User: The target is the small regulatory subunit of acetolactate synthase isozyme II from Hahella.

Target sequence: MNAKPHPQTIFECKISSQPGALERVMRVVRVRGFQVEDLRLQRLPDGYEAQLTVSGSRPPETLLRQLQKLLDVKGLKALNQPTQTSTPELACA

Starting minibinder: PSEEVLKKLKEAVKDLPNSPEYEKLAEEVVKMMEKLKNGEGATIRFSEDPTEVLERFFKIIYKLNQ

Here is the predicted structure of the unmutated complex.
Amino acid sequence: MNAKPHPQTIFECKISSQPGALERVMRVVRVRGFQVEDLRLQRLPDGYEAQLTVSGSRPPETLLRQLQKLLDVKGLKALNQPTQTSTPELACA
Amino acid sequence: PSEEVLKKLKEAVKDLPNSPEYEKLAEEVVKMMEKLKNGEGATIRFSEDPTEVLERFFKIIYKLNQ
Repeated sequence: MNAKPHPQTIFECKISSQPGALERVMRVVRVRGFQVEDLRLQRLPDGYEAQLTVSGSRPPETLLRQLQKLLDVKGLKALNQPTQTSTPELACA
Repeated sequence: PSEEVLKKLKEAVKDLPNSPEYEKLAEEVVKMMEKLKNGEGATIRFSEDPTEVLERFFKIIYKLNQ
């Protein structure tokens, strides 16, 4: 049995430094039923570079779409787990 | 100042059943915000789902900065 109860997805984006931006991001994560596992922020001149690791039982694409709607969030992309190890069709040996 | 912010965050979770854990989280959030003000990067890892509490913390921080 693997140690993780749910798969994790890393989102990378830029977040504006506007008041309430981080609150709104956390609200979207909560409302969509995901848990925050890790939050990394780096200061930029016009905001933050952010990596947000979330987990949950729902497809991460639902969270991606909702986060993309936030005006505070730009350049959102998912840094999914490596697909090489999740390609079982290559296990013909 | 960071001490006033931390006091407010701890007060916001004082009545919750897991308040000592959330008070530690408040300390981590304040440290993260201080590092970001100094132009540094910061990472917080969570052992339990803190998403609602984080939402409250960021709301309080923004109100104090108005």

Reply: Every structure here, and every verdict on whether binding rises, falls or holds, is computed rather than measured.

User: Does S47E in the binder favour binding or disfavour it?

Reply: Neither, the prediction suggests. This loop position makes no lasting contact with the target as serine or glutamate, which may explain the indifference, although binder Y62 does lose its packing against target G20. The starting design remains the parent sequence, the one on which the next variant is built.

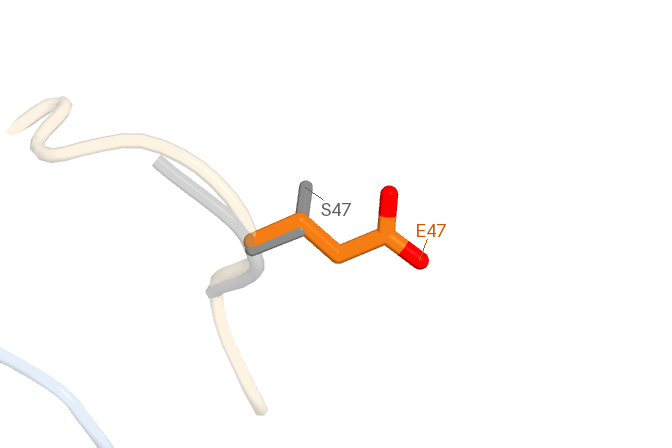
S47E, with the old side chain gray and the new one orange; target residues, blue in the close-ups, are too distant to appear here. Here and below, any dashes link polar atoms that lie close in one sampled model; a bond that most other predictions lack is treated as absent in the text.

User: Should I expect A42I+D49H to leave binding intact, or change it?

Reply: Expect a change for the worse. On the binder's strand, I42 keeps alanine's backbone hydrogen bond to target L41 and adds packing against it. In the loop, H49 only grazes target Q35, where D49 rests against it. The added packing may not offset that loss, but either substitution could be responsible.

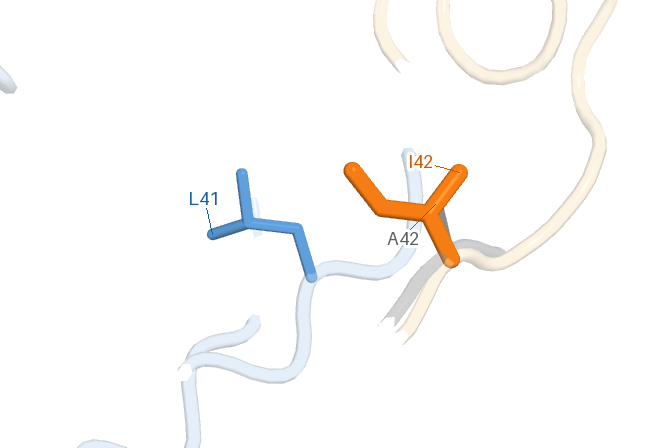
A42I beside target L41.

User: Which direction does binding move with F46D+E52T?

Reply: Steeply downward in the prediction. In the parent sequence, strand residue F46 lies against target V36, E37, D38 and L39, and E52 in helix 3 leans on target R30. The variant cannot be placed reliably, so its contacts are unknown. Putting a charge on a partly hydrophobic patch is a plausible cause, though not separable from E52T.

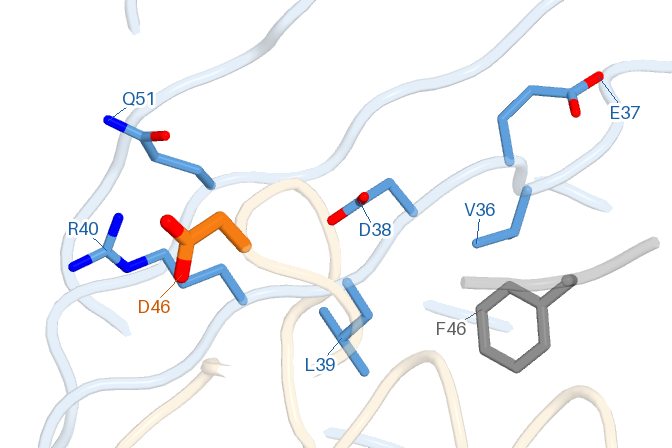
F46D laid onto the parent pose, near target V36, E37, D38 and L39.

User: Is the effect of L36E+E40D on affinity positive, negative, or null?

Reply: Negative, as modelled. L36 in binder helix 2 nestles against target L41, Q42 and Y48, whereas E36 meets only target R43. The binder loop's faint contact at position 40 also disappears. Binder M33 reaches target Y48, but probably cannot replace the leucine's nonpolar packing.

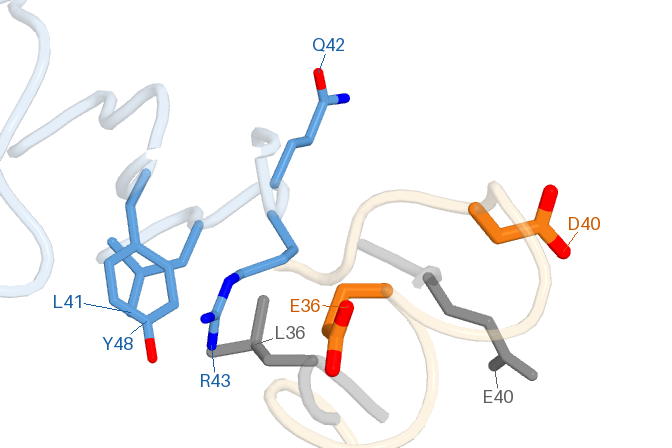
L36E+E40D with target L41, Q42, R43 and Y48.

User: Suppose I say L54K+Y62T would impair recognition of the target. True?

Reply: True, and the predicted impairment is severe. In the parent's helix 3, L54 sits against target M26, while Y62 covers target P19, G20 and L22 and hydrogen-bonds to the L22 backbone. No trustworthy pose emerges for the variant. Lysine seems a poor partner for methionine, but losing the aromatic ring could also matter.

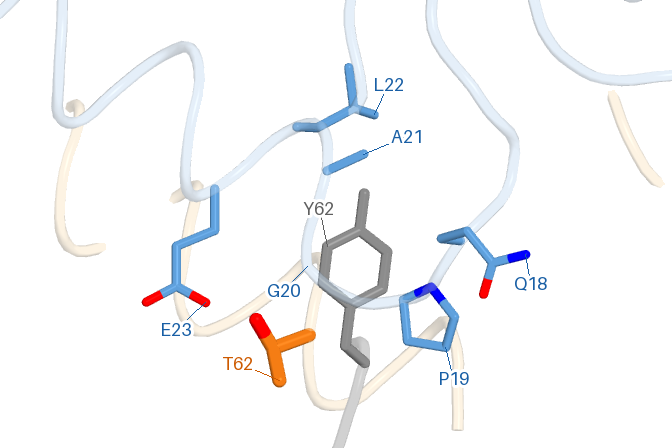
Y62T laid onto the parent pose, near target P19, G20, L22 and E23.

User: Should L54F be considered a gain-of-binding variant?

Reply: No, computed binding is about the same. F54 retains the contact with target M26 and also reaches target L39. Meanwhile, binder M32 loses L39 and binder T51 loses M26, among other rearrangements. The larger hydrophobic side chain seems to redistribute packing without improving it, and the parent sequence stays unchanged.

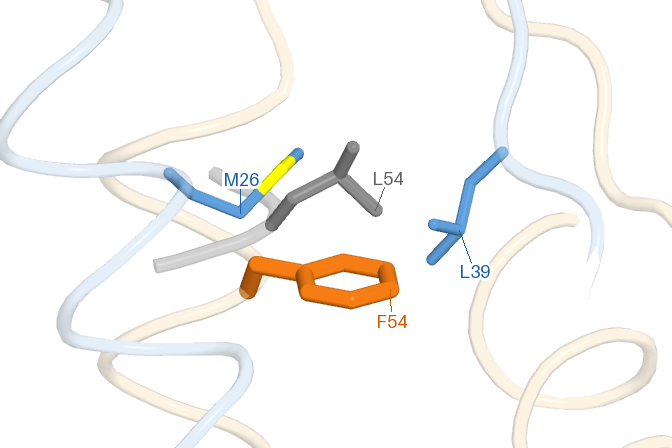
L54F with target M26 and L39.

User: Does K59R+Y62D favour binding or disfavour it?

Reply: It favours predicted binding. In helix 3, R59 keeps lysine's packing against target E23 and adds a salt bridge to it. D62 still touches target P19 and hydrogen-bonds to the backbone of target G20 instead of L22, though it sits near the like-charged E23. Binder E40 also gains a backbone hydrogen bond with target R43. The new polar contacts may outweigh the repulsion. Both substitutions enter the parent sequence.

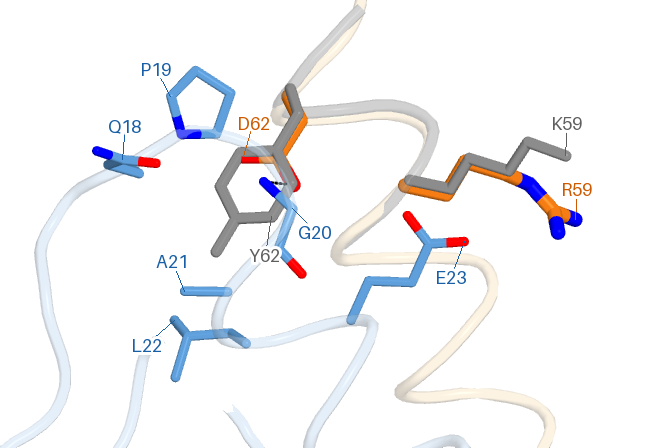
K59R+Y62D with target P19, G20, L22 and E23.

User: Should I expect E48G to leave binding intact, or change it?

Reply: Expect a change for the better. E48 in the binder's loop has no stable target contact, and G48 merely brushes target Q35, so contacts do not explain the gain. Perhaps glycine eases the turn between the strand and helix 3. E48G is carried forward.

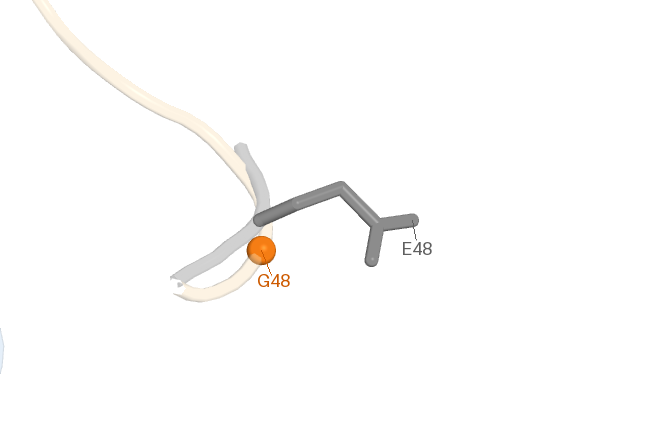
E48G, with no target residue near enough to draw.

User: Which direction does binding move with R59K+D62Y?

Reply: Downward, by the prediction. Restoring the original residues removes the salt bridge to target E23 and the hydrogen bond to target G20, leaving K59 against E23 and Y62 against target P19. This supports the R59 and D62 pair without showing which matters more, and both stay.

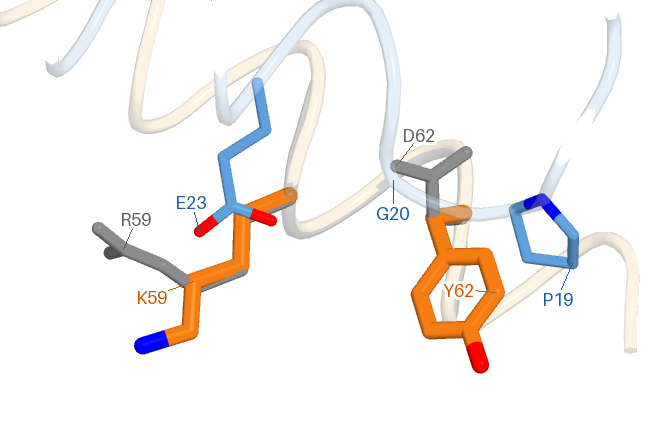
R59K+D62Y near target P19, G20 and E23, with the parent binder laid onto the new pose.

User: Is the effect of A42W+D49Y on affinity positive, negative, or null?

Reply: Strongly negative in the model, and the pose shifts. W42 lies against target R43 and Y48, pairing its backbone with R43 instead of L41. Binder I44 now pairs with target L41, and binder F46 with target L39, so the strand has slipped by two residues. Binder M32 and L36 both lose L41, and Y49 trades packing on target Q35 for a backbone hydrogen bond. Tryptophan may be too bulky for the original alignment, though its effect is not isolated.

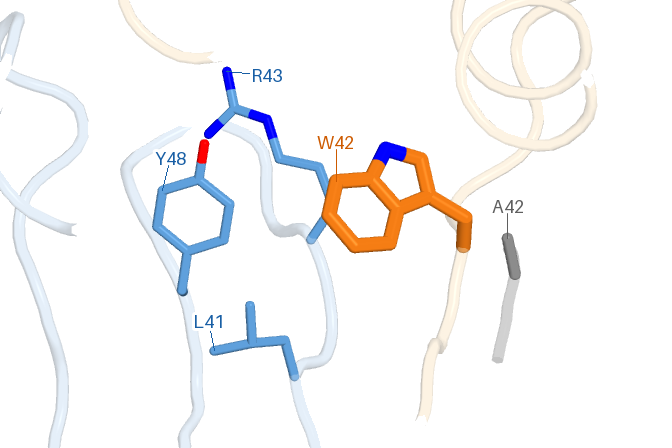
A42W near target L41, R43 and Y48, with the parent binder laid onto the new pose.

User: F46N+E55W would impair recognition of the target. True?

Reply: True, recognition is predicted to suffer greatly. N46 keeps the backbone hydrogen bond with target E37 but loses the ring's packing. In helix 3, W55 rests on target E23, giving up glutamate's salt bridges to target R27 and R30, and binder R59 loses its bridge to E23. Losing hydrophobic cover and charge pairing together probably explains the size of the drop.

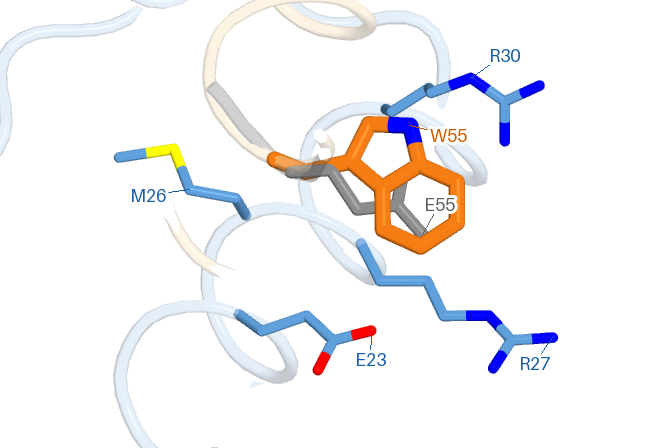
E55W with target E23, M26, R27 and R30.

User: Should F46W be considered a gain-of-binding variant?

Reply: No, it loses predicted binding. Where F46 spans target V36 through L39 and pairs its backbone with E37, W46 only skims E37. This single substitution shows that an aromatic ring is not enough; the site appears to suit phenylalanine's size and shape.

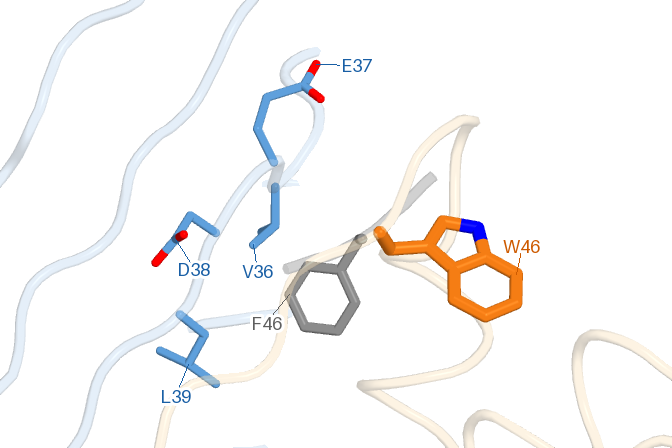
F46W with target V36, E37, D38 and L39.

User: Does M32Y+F58K favour binding or disfavour it?

Reply: It heavily disfavours modelled binding. In the parent sequence, M32 in helix 2 touches target L41, and F58 in helix 3 sits among target L22, E23, M26 and L39. The variant has no dependable pose to inspect. Burying lysine in that largely nonpolar patch is likely costly, although the bulkier Y32 may contribute.

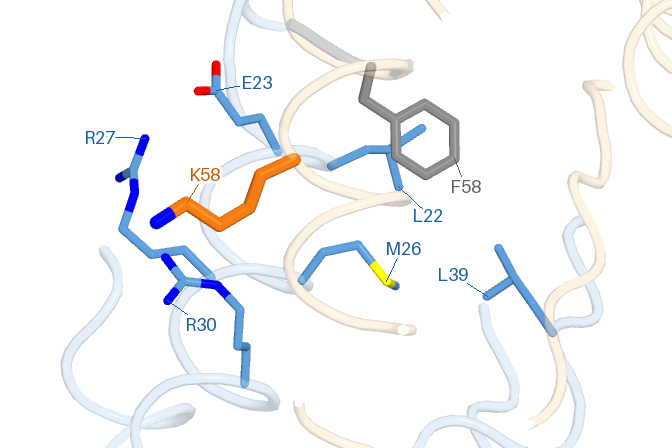
F58K laid onto the parent pose, near target L22, E23, M26 and L39.

User: Should I expect I44L to leave binding intact, or change it?

Reply: Expect it to stay intact. Either residue makes the same backbone hydrogen bond from the binder's strand to target L39. That contact uses main-chain atoms, which may be why a similar side chain is tolerated. The parent sequence keeps I44.

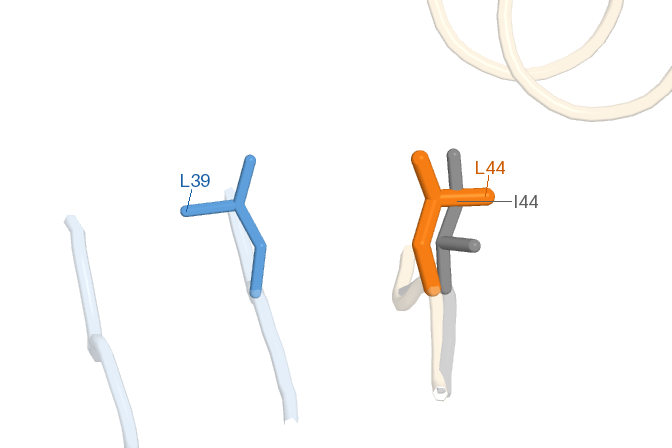
I44L beside target L39.

User: Which direction does binding move with E40L+L54K?

Reply: Far downward, as computed. Binder loop position 40 stays at the fringe of the interface. K54 abandons leucine's packing on target M26 and hydrogen-bonds to the backbone of target V36, while binder T51 loses its own bond to that backbone and its contact with target V29. Lysine looks the likelier cause, since both variants containing it fare very poorly, but it never appears alone.

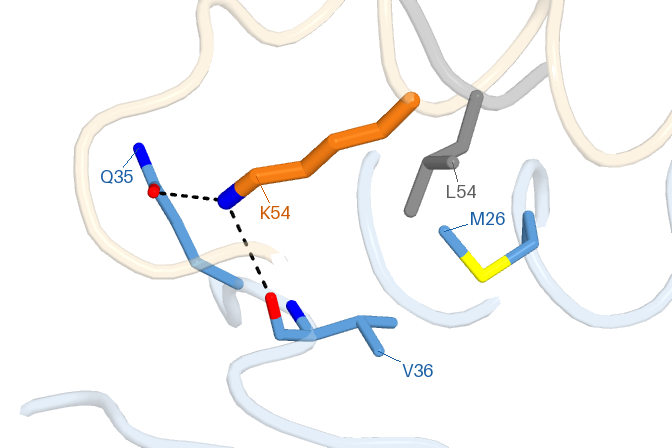
L54K with target M26, Q35 and V36.

User: Is the effect of F46N+T51S on affinity positive, negative, or null?

Reply: The predicted effect is negative. N46 hydrogen-bonds to the backbones of target V36 and E37 but packs only against E37. In helix 3, S51 preserves threonine's bond to V36 and its contact with target R30, yet loses packing on target V29 and V36. Hydrogen bonds apparently do not make up for the missing nonpolar surface.

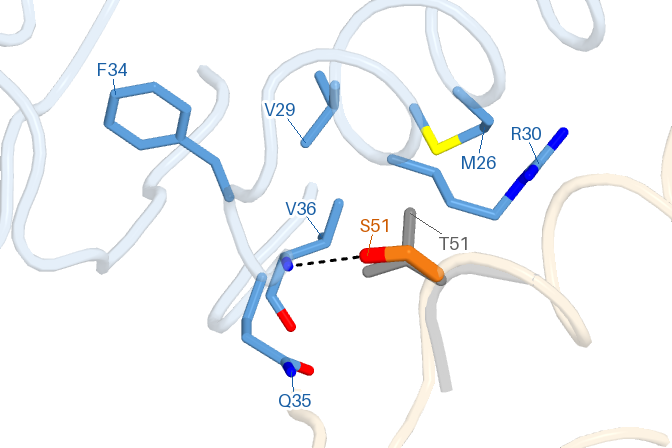
T51S with target M26, V29, R30 and V36.

User: G48H+D49N would impair recognition of the target. True?

Reply: True, modelled recognition weakens. In the binder's loop, H48 loses glycine's light touch on target Q35, and N49 only grazes target Q35 and V36, where D49 packs against Q35. The loop may need glycine's flexibility, aspartate's charge, or both.

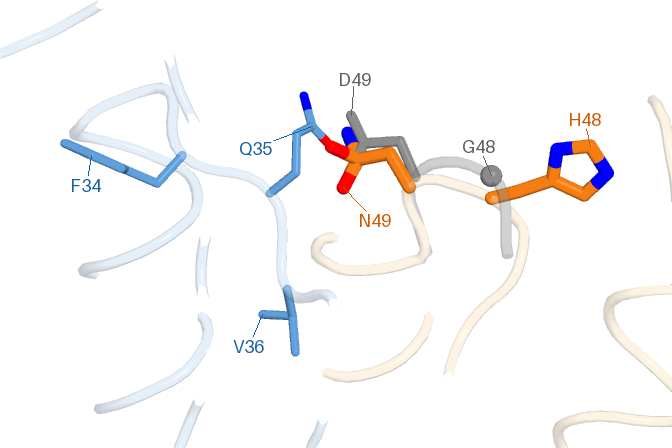
G48H+D49N with target F34, Q35 and V36.

User: Should P50M+E52G be considered a gain-of-binding variant?

Reply: Yes, it gains predicted binding. At the start of helix 3, M50 brushes target V36 just as proline does, and G52 retains only a trace of glutamate's contact with target R30. These contacts do not account for the improvement, and neither substitution can be credited alone. Both are carried forward.

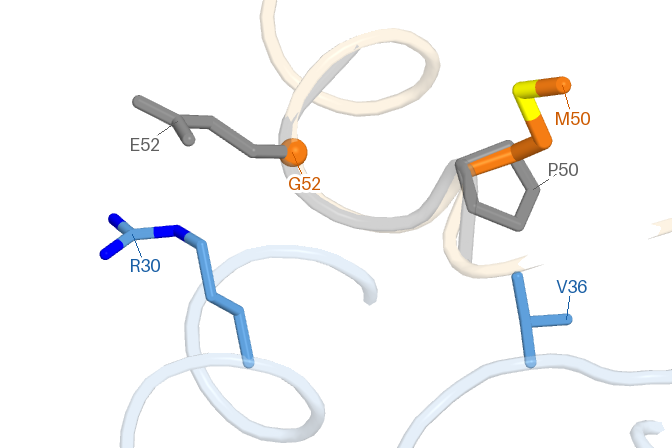
P50M+E52G with target R30 and V36.

User: Which design is best overall?

Reply: The one carrying E48G+P50M+E52G+K59R+Y62D. It is predicted to bind far better than the starting design, with a confidently modelled interface.

Final sequence: PSEEVLKKLKEAVKDLPNSPEYEKLAEEVVKMMEKLKNGEGATIRFSGDMTGVLERFFRIIDKLNQ

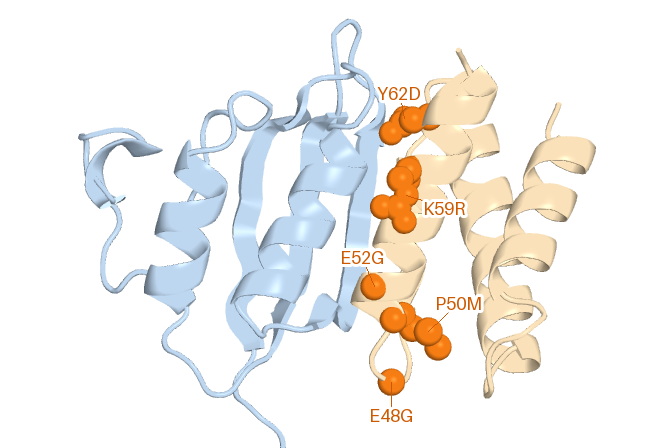
The whole final complex, with the target pale blue, the binder pale orange and the side chains that differ from the start as orange spheres.

User: What does this target want from a binder?

Reply: The predictions favour a binder strand whose positions 42, 44 and 46 pair through the backbone with target L41, L39 and E37. Around it they favour well-fitted nonpolar packing: binder F46 over target V36 through L39, M32 and L36 on target L41, L54 on target M26, and F58 among target L22, M26 and L39. Binder T51 offers both packing and a hydrogen bond to target V36. Leucine at binder position 44 and phenylalanine at 54 are tolerated.

The favoured design also matches charges, with binder R45 at target D38, E55 at target R27 and R30, and R59 at target E23, accompanied by D62 bonding to the backbone of target G20. Where the binder's strand turns into helix 3, the predictions prefer G48, a retained D49, and M50 together with G52, for reasons the contacts leave unclear.

They disfavour tryptophan at binder position 46. Judging from paired substitutions only, they also argue against small polar residues at 46, charges at 36, 54 or 58, bulky residues at 42, and giving up the glutamate at 55.